# Reading a Nanobody Interface: A Helical Site on a DUF4286 Protein

The target is a DUF4286 domain-containing protein from Marinilabiliaceae, a family of bacteria. "DUF" marks a domain of unknown function, and the sequence shown may be one domain of the protein.

Target sequence: MPNKYIFNVSFYMDPSYFSKWESWIERELFPLAGHLNPGNSHEVFEVLSGVNQGMKVFSVQFICKDEFQLDRLQKGLIPLFNLFKQQFGEEVTYFESVLKKVQ

The site lies on helices. Its nonpolar part is made of the target's P31, L32, L36, I78, P79, L80 and L83. Around these sit charged residues (E28, R72, K75), polar ones (H35, N82, Q86, Q87) and G76, which has no side chain to offer.

The binder is a nanobody, a single antibody domain that reaches its target mainly through three loops, CDR1, CDR2 and CDR3. Both chains are numbered sequentially as shown.

Starting nanobody: QVKLQESGGGLVQPGGSLRLSCASSVPIDSFYFMGWYRQAPGKQRELVAGITTDDLALYADSVKGRFTISRDDAKNTVFLQMNSLTTEDTAVYYCNAFDLGRPSVPGYWGQGTQVTVSS

Backbone model:
Amino acid sequence: MPNKYIFNVSFYMDPSYFSKWESWIERELFPLAGHLNPGNSHEVFEVLSGVNQGMKVFSVQFICKDEFQLDRLQKGLIPLFNLFKQQFGEEVTYFESVLKKVQ
Amino acid sequence: QVKLQESGGGLVQPGGSLRLSCASSVPIDSFYFMGWYRQAPGKQRELVAGITTDDLALYADSVKGRFTISRDDAKNTVFLQMNSLTTEDTAVYYCNAFDLGRPSVPGYWGQGTQVTVSS
């Protein structure tokens, strides 16, 4: 079956935090996501509209083929996001959302 | 019923070491995640270290290089080796485990073991 879902995490930061954040997604987020769903695909986008002056917003999207892969990411990433909050505090915040493919 | 029992806490001088154990009443390969949280008086509970069924270890920045998490499936036990302890490590340490299946996160918790680092 085609990929049915995207697990999206939107990250909000001052541009000065980009390098630290980029290193974190590469060293921590993507490897754990790959353990949870082997062969996991992801894409990273910069959000260009609706962004407050002086801020950057990045959308990290994980492609999930079914609800089992989605559920594994939502649950399995919880410890890593706990560590993220401890490390980044209020300097880089995030919001999770789920997209379901309709076409 | 799943039970997690911590042991190995105590009083230690700065620079010393302790090894915490968390014994599970069920096979630990049934959990996706096992880990250690700590809570100092007046502070929020924070994740210190965790390990997945695939032996992927996660550490808070404050303990990297000093603490090591490991698991022994035959003993149904997760260990936290704590070296180079400082007074900032003083807290109650809680074992946590959860499965990606039916039990909802945050899963199961032990009762805690006190670690006190004092000269």

In the starting model, the binder's framework contributes too: L47 packs on the target's P79 and L83, K64 forms a salt bridge with E28, and D61 hydrogen-bonds to Q87.

Structures and outcomes alike are computed: each round reports a predicted shift in binding, and nothing has been measured. Each round changes the parent sequence, meaning the best design so far.

## Round 1: Y32H + L100S

What happens when Y32 in CDR1 becomes histidine and L100 in CDR3 becomes serine? Predicted affinity is much lower, and the parent sequence stays as it is.

In the parent, Y32 packs on the target's L36 and G76, and its side chain hydrogen-bonds to the backbone of G76. L100 packs on R72 and K75, with a hydrogen bond from its own backbone to K75. The double mutant gives no binding pose that can be trusted, so its new contacts can't be read. Serine is smaller and more polar than leucine, which may weaken the packing, but the two mutations can't be separated.

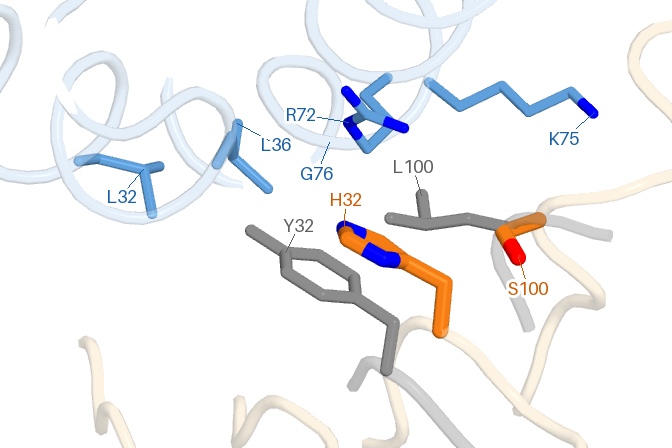
Y32H and L100S, with the old side chains in gray, the new ones in orange and the target's L32, L36, R72, K75 and G76 in blue. Each close-up shows one of several predicted models, with close polar atoms joined by dashes; the text follows the consensus of the predictions, so the two can differ.

## Round 2: Y32F + L56Y

Y32 now becomes phenylalanine, losing only its hydroxyl, while L56 in CDR2 becomes tyrosine, gaining a ring and a hydroxyl. Does the pair help or hurt? Predicted affinity is higher, and both mutations enter the parent sequence.

F32 still packs on the target's L36 and G76 but gives up the hydrogen bond to G76. At the other position, L56 packs on L32 and H35; Y56 keeps both, adds P31, and hydrogen-bonds through its side chain to the backbone of L32. Nearby, the binder's L58 now packs on L32 and P79. A likely reading is that the larger, partly polar tyrosine more than repays the lost bond, although the mutations are not tested apart.

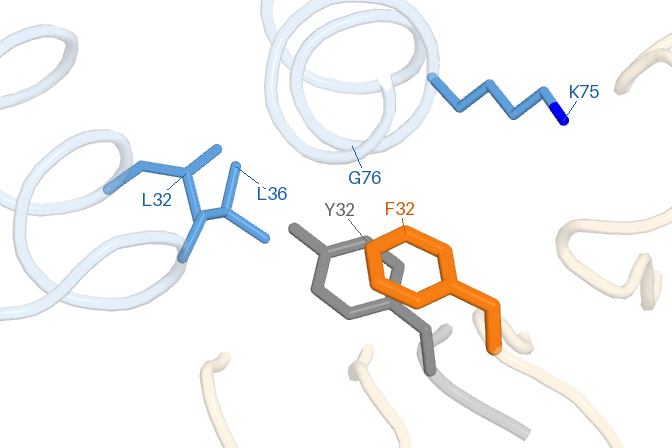
Y32F beside the target's L32, L36, K75 and G76.

## Round 3: F98D + G107S

Two CDR3 residues change: F98 becomes a charged aspartate and G107 becomes serine. What should we expect? Predicted affinity is higher, and the new parent sequence carries both.

On contacts alone this is surprising. F98 packs on the target's P79, and D98 has no lasting contact at all. G107 has none before or after. What appears instead is packing between the binder's L100 and P79. Perhaps one nonpolar side chain takes over from another there, but which mutation matters remains open.

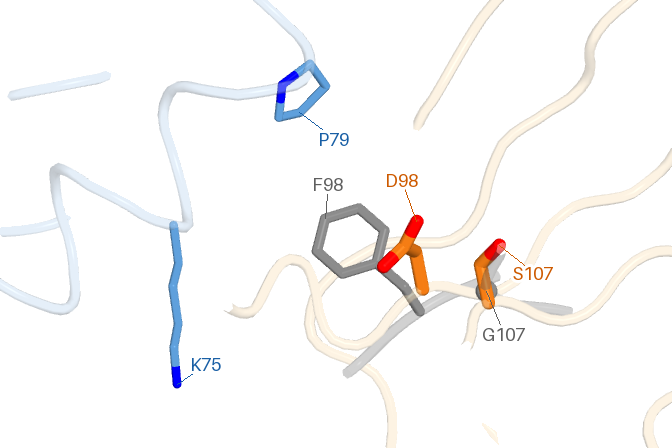
F98D and G107S, with the target's K75 and P79.

## Round 4: F32L + L100I

Can one nonpolar side chain stand in for another? F32 in CDR1 becomes leucine and L100 in CDR3 becomes isoleucine. Predicted affinity is lower, so neither is kept.

In the current parent model, F32 only grazes the target's K75, while L32 packs on it. L100 packs on I78 and P79; I100 loses both and packs on K75 instead. The exchange of two nonpolar neighbors for a charged one is a plausible cause, though the two mutations arrive together.

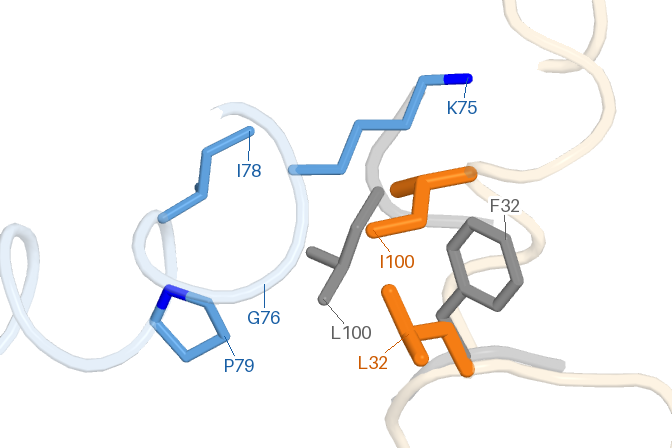
L100I and F32L near the target's K75, G76, I78 and P79.

## Round 5: S104G

S104 sits in CDR3. What does trimming it to glycine do? Predicted affinity is about the same, and the parent sequence keeps its serine.

Neither S104 nor G104 makes a lasting contact with the target. With no interaction to lose, a flat result is unsurprising.

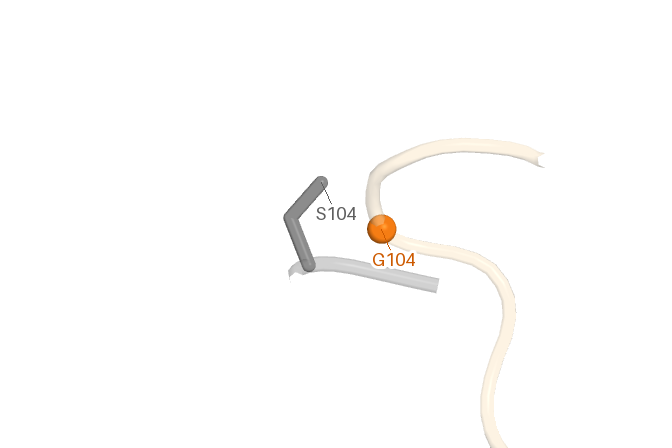
S104G, with no target residue close enough to be drawn.

## Round 6: G101V

G101, next to L100 in CDR3, has no side chain. Is there something to gain from giving it valine's? Predicted affinity is lower, and G101 stays.

G101 just brushes the target's K75, whereas V101 forms a hydrogen bond from its backbone to that residue. A gained bond would suggest the opposite result, so the contacts don't explain this one.

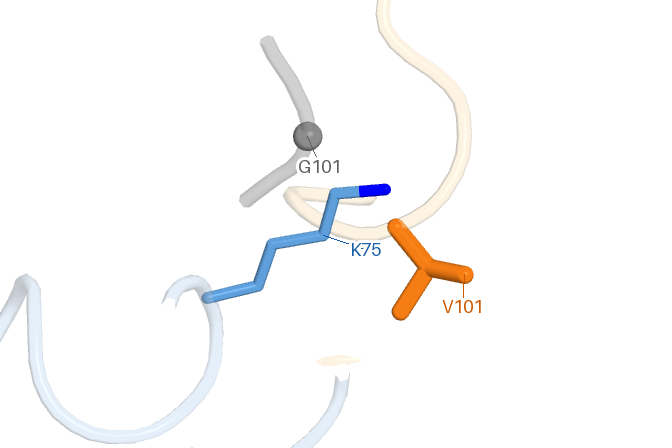
G101V beside the target's K75.

## Round 7: D54Y + D99S

Two acidic residues are replaced: D54 in CDR2 by tyrosine and D99 in CDR3 by serine. How much does the binder depend on them? Predicted affinity is much lower, and both mutations are dropped.

D54 forms a salt bridge with the target's R72 in the parent model. Y54 packs on H35 instead, and the salt bridge is gone. D99 makes no lasting contact, nor does S99. Losing a negative charge opposite a positive one may well be costly, but D99S can't be cleared of blame.

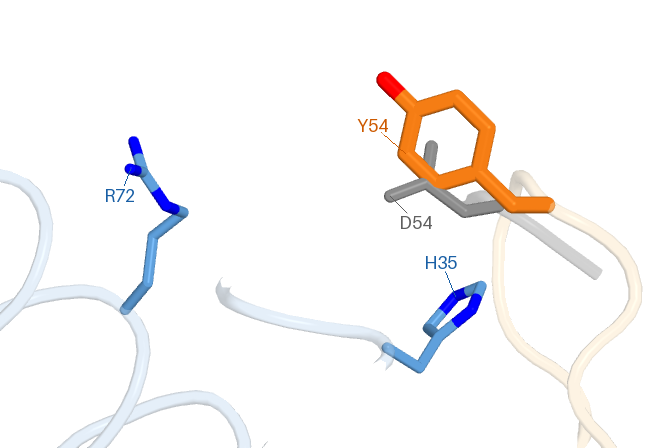
D54Y with the target's H35 and R72.

## Round 8: D29S

D29 lies in CDR1. Does it matter if its charge is replaced by serine's small hydroxyl? Predicted affinity barely moves, and the aspartate remains.

The position has no lasting contact with the target in either version, so the change seems to fall outside the working interface.

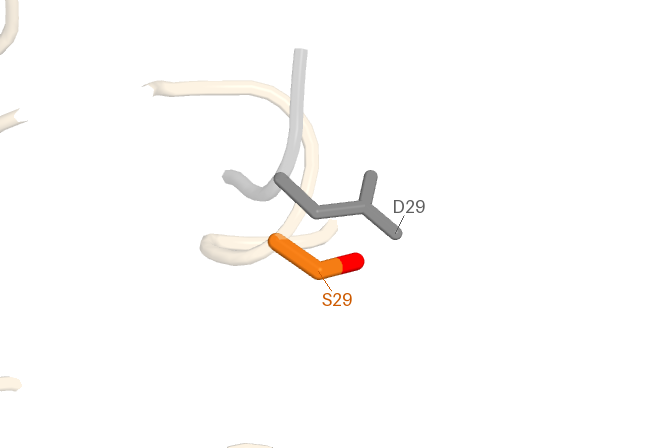
D29S, with no target residue close enough to be drawn.

## Round 9: D55G + G101V

Here G101V returns, this time with D55 in CDR2 reduced to glycine. Does the company change the result? Predicted affinity is lower, and the parent sequence is unchanged.

D55 has no lasting contact in this parent model, and neither does G55. V101 lightly touches the target's D71 and K75, where G101 touches K75 alone. Since G101V also lowers predicted affinity by itself, it could account for the result; what D55G adds is unknown.

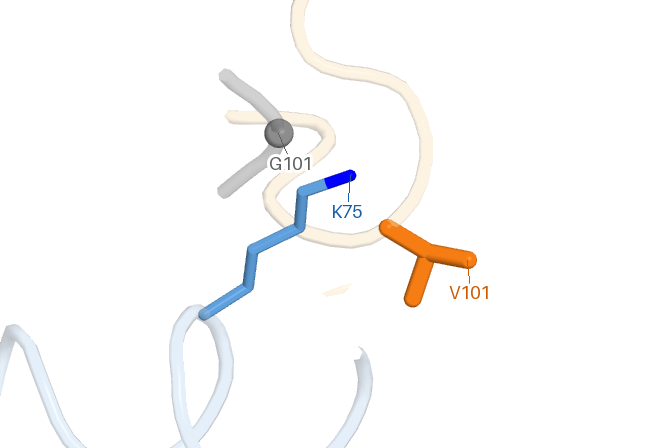
G101V near the target's K75, with the old binder laid onto the new pose.

## Round 10: P103N

P103 is a rigid residue in CDR3. What follows from swapping it for the more flexible, polar asparagine? Predicted affinity is essentially unchanged, and P103 stays.

Neither residue holds a contact with the target. The prediction shows no sign that the loop needs proline's stiffness here.

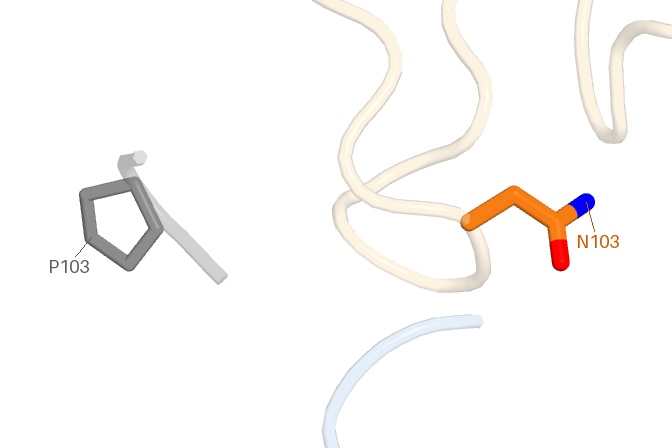
P103N, with the old binder laid onto the new pose and no target residue close enough to be drawn.

## Round 11: D54L + L58F

Both mutations fall in CDR2: D54 becomes leucine, and L58 becomes the larger, aromatic phenylalanine. Is more nonpolar surface welcome? Predicted affinity is much lower, and neither change is adopted.

L54 packs on the target's H35, but D54's salt bridge with R72 is lost, as it is with tyrosine there. L58 packs on L32, P79 and L80; F58 keeps P79, picks up L83, and loses the other two. The missing charge pair is a reasonable suspect, yet the altered packing at position 58 may contribute as well.

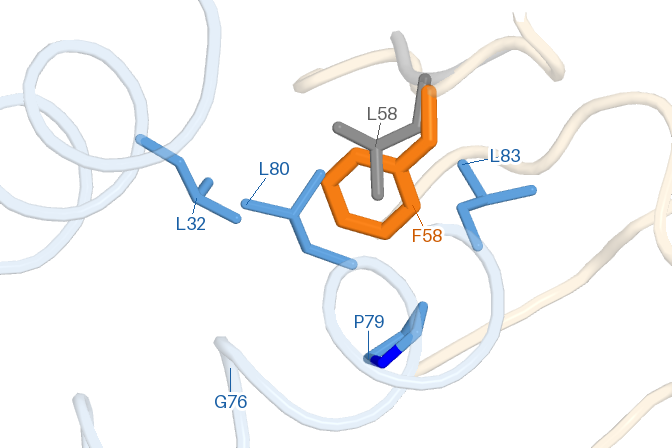
L58F among the target's L32, G76, P79, L80 and L83.

## Round 12: L58W + D99Y

What if the aromatic at position 58 is bigger still? L58 becomes tryptophan, and D99 in CDR3 becomes tyrosine. Predicted affinity is much lower, and the parent sequence holds.

The leucine packs on the target's L32, P79 and L80, while D99 has no lasting contact. The model settles on no dependable pose for the double mutant, so neither new side chain can be assigned a partner. Tryptophan may simply be too large for leucine's place, but D99Y is an equally untested suspect.

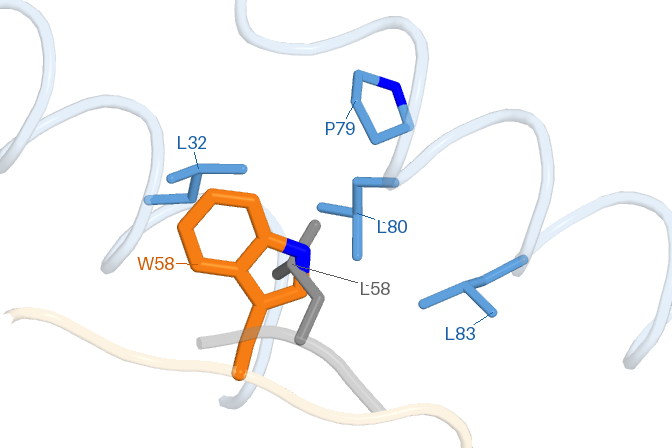
L58W with the target's L32, P79, L80 and L83.

## Round 13: F33G + R102T

F33 in CDR1 loses its whole side chain to glycine, and R102 in CDR3 gives up its charge to threonine. Can the binder spare them? Predicted affinity is lower, and both originals stay.

F33 packs on the target's P79, and G33 touches nothing lastingly. R102 has no lasting contact, and neither does T102. Loss of the aromatic packing is the likelier cause, though the pair is not split.

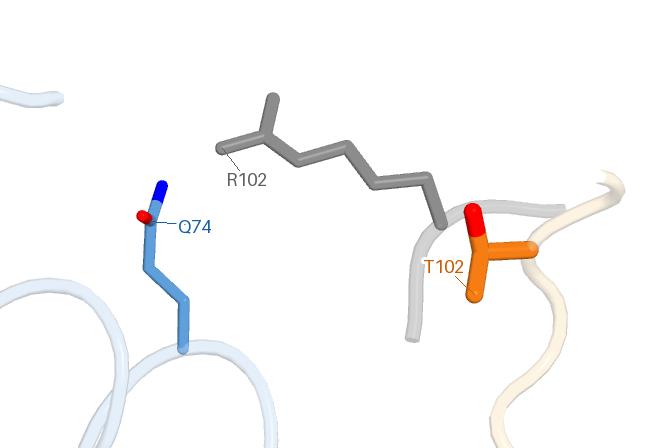
R102T near the target's Q74.

## Round 14: A57P

A57 sits in CDR2 between two residues that contact the target, Y56 and L58. Does a stiff proline disturb them? Predicted affinity stays level, and alanine is retained.

Position 57 itself has no lasting contact before or after. The prediction gives no evidence that proline upsets its neighbors' work.

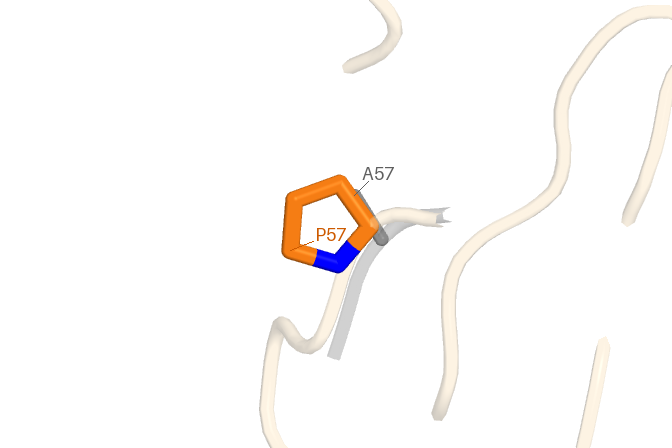
A57P, with no target residue close enough to be drawn.

## Round 15: F33Y

F33 is tested again, now alone, with tyrosine. What does a single added hydroxyl do? Predicted affinity is lower, and phenylalanine keeps its place.

Both residues pack on the target's P79, so the listed contact survives. Tyrosine's extra polar group may suit this nonpolar contact less well.

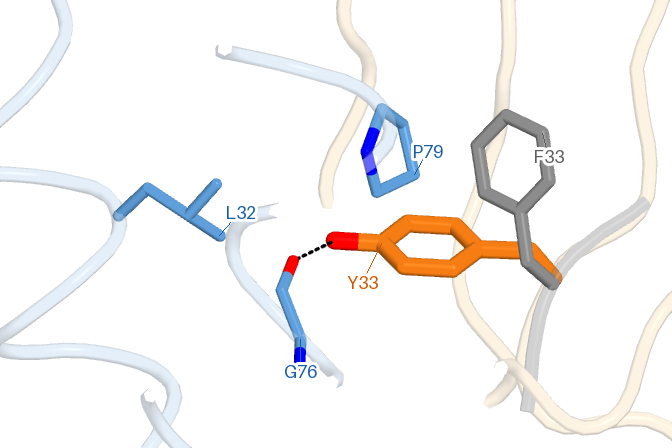
F33Y beside the target's L32, G76 and P79.

## Round 16: G101L

Valine has been tried at position 101; what about leucine, which is larger? Predicted affinity is about the same, and glycine remains in the parent sequence.

L101 lightly touches the target's D71, R72, K75 and G76, against K75 alone for G101. These glancing contacts bring no predicted gain. Nor can bulk alone explain valine's poorer result, since leucine is the bigger of the two.

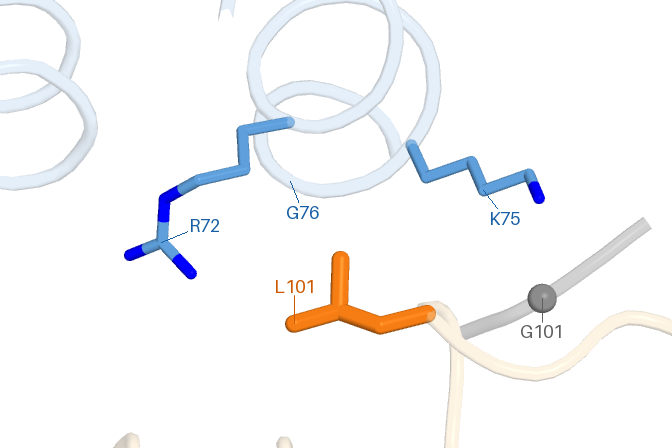
G101L near the target's R72, K75 and G76, with the old binder laid onto the new pose.

## Round 17: T52V

T52 is in CDR2. Valine has nearly the same size but replaces the hydroxyl with a methyl group. Which does the site prefer? Predicted affinity is higher, and V52 joins the parent sequence.

T52 only skims the target's H35, while V52 packs on L32 and G76. The binder's T53 and D55 also gain hydrogen bonds to H35. As the only mutation, T52V earns the credit, and a nonpolar side chain meeting L32 is a sensible explanation.

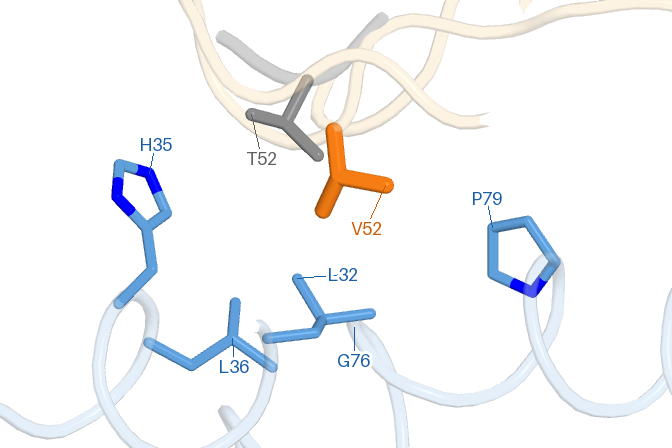
T52V with the target's L32, H35, L36, G76 and P79.

## The final design

The best design carries Y32F, T52V, L56Y, F98D and G107S. Compared with the starting nanobody, its predicted affinity is much higher, and its interface is modelled with confidence.

Final nanobody: QVKLQESGGGLVQPGGSLRLSCASSVPIDSFFFMGWYRQAPGKQRELVAGIVTDDYALYADSVKGRFTISRDDAKNTVFLQMNSLTTEDTAVYYCNADDLGRPSVPSYWGQGTQVTVSS

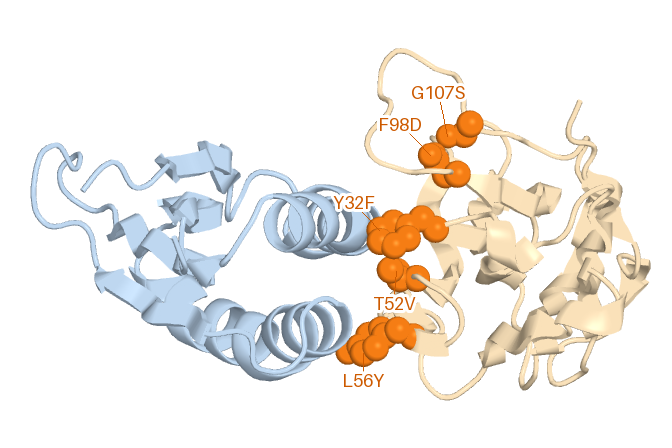
The whole final complex, with the target in pale blue, the binder in pale orange and the side chains that differ from the start as orange spheres.

## What this target wants from a binder

The predictions favor a nonpolar core from CDR1 and CDR2 against the target's L32 and P79. Position 52 wants a small nonpolar side chain: valine beats threonine in a clean test. Position 33 wants phenylalanine, since tyrosine alone lowers predicted affinity and glycine does so in a pair. Leucine looks best at 58, though both larger aromatics are tried only alongside other mutations. At 56, tyrosine joins packing with a hydrogen bond, and at 32 phenylalanine is acceptable; those two arrive together.

In CDR3, L100 is worth keeping for its packing on K75, I78 and P79, although its replacements are never tested alone. Glycine at 101 is a safe choice: valine hurts, and leucine brings nothing.

Charge calls for more caution. Replacing D54 goes with large predicted losses twice, each time with a partner mutation, so keeping the acid is prudent. Yet its salt bridge with R72 is not among the final model's main contacts. The framework's L47, D61 and K64 also hold the interface, through P79 and L83, Q87, and E28 respectively, but no round varies them.

What to avoid, then, is trading nonpolar packing for polarity at 33, crowding position 58, or removing D54's charge. Changes at 29, 57, 103 and 104 appear neutral, which makes them poor places to look for stronger predicted binding.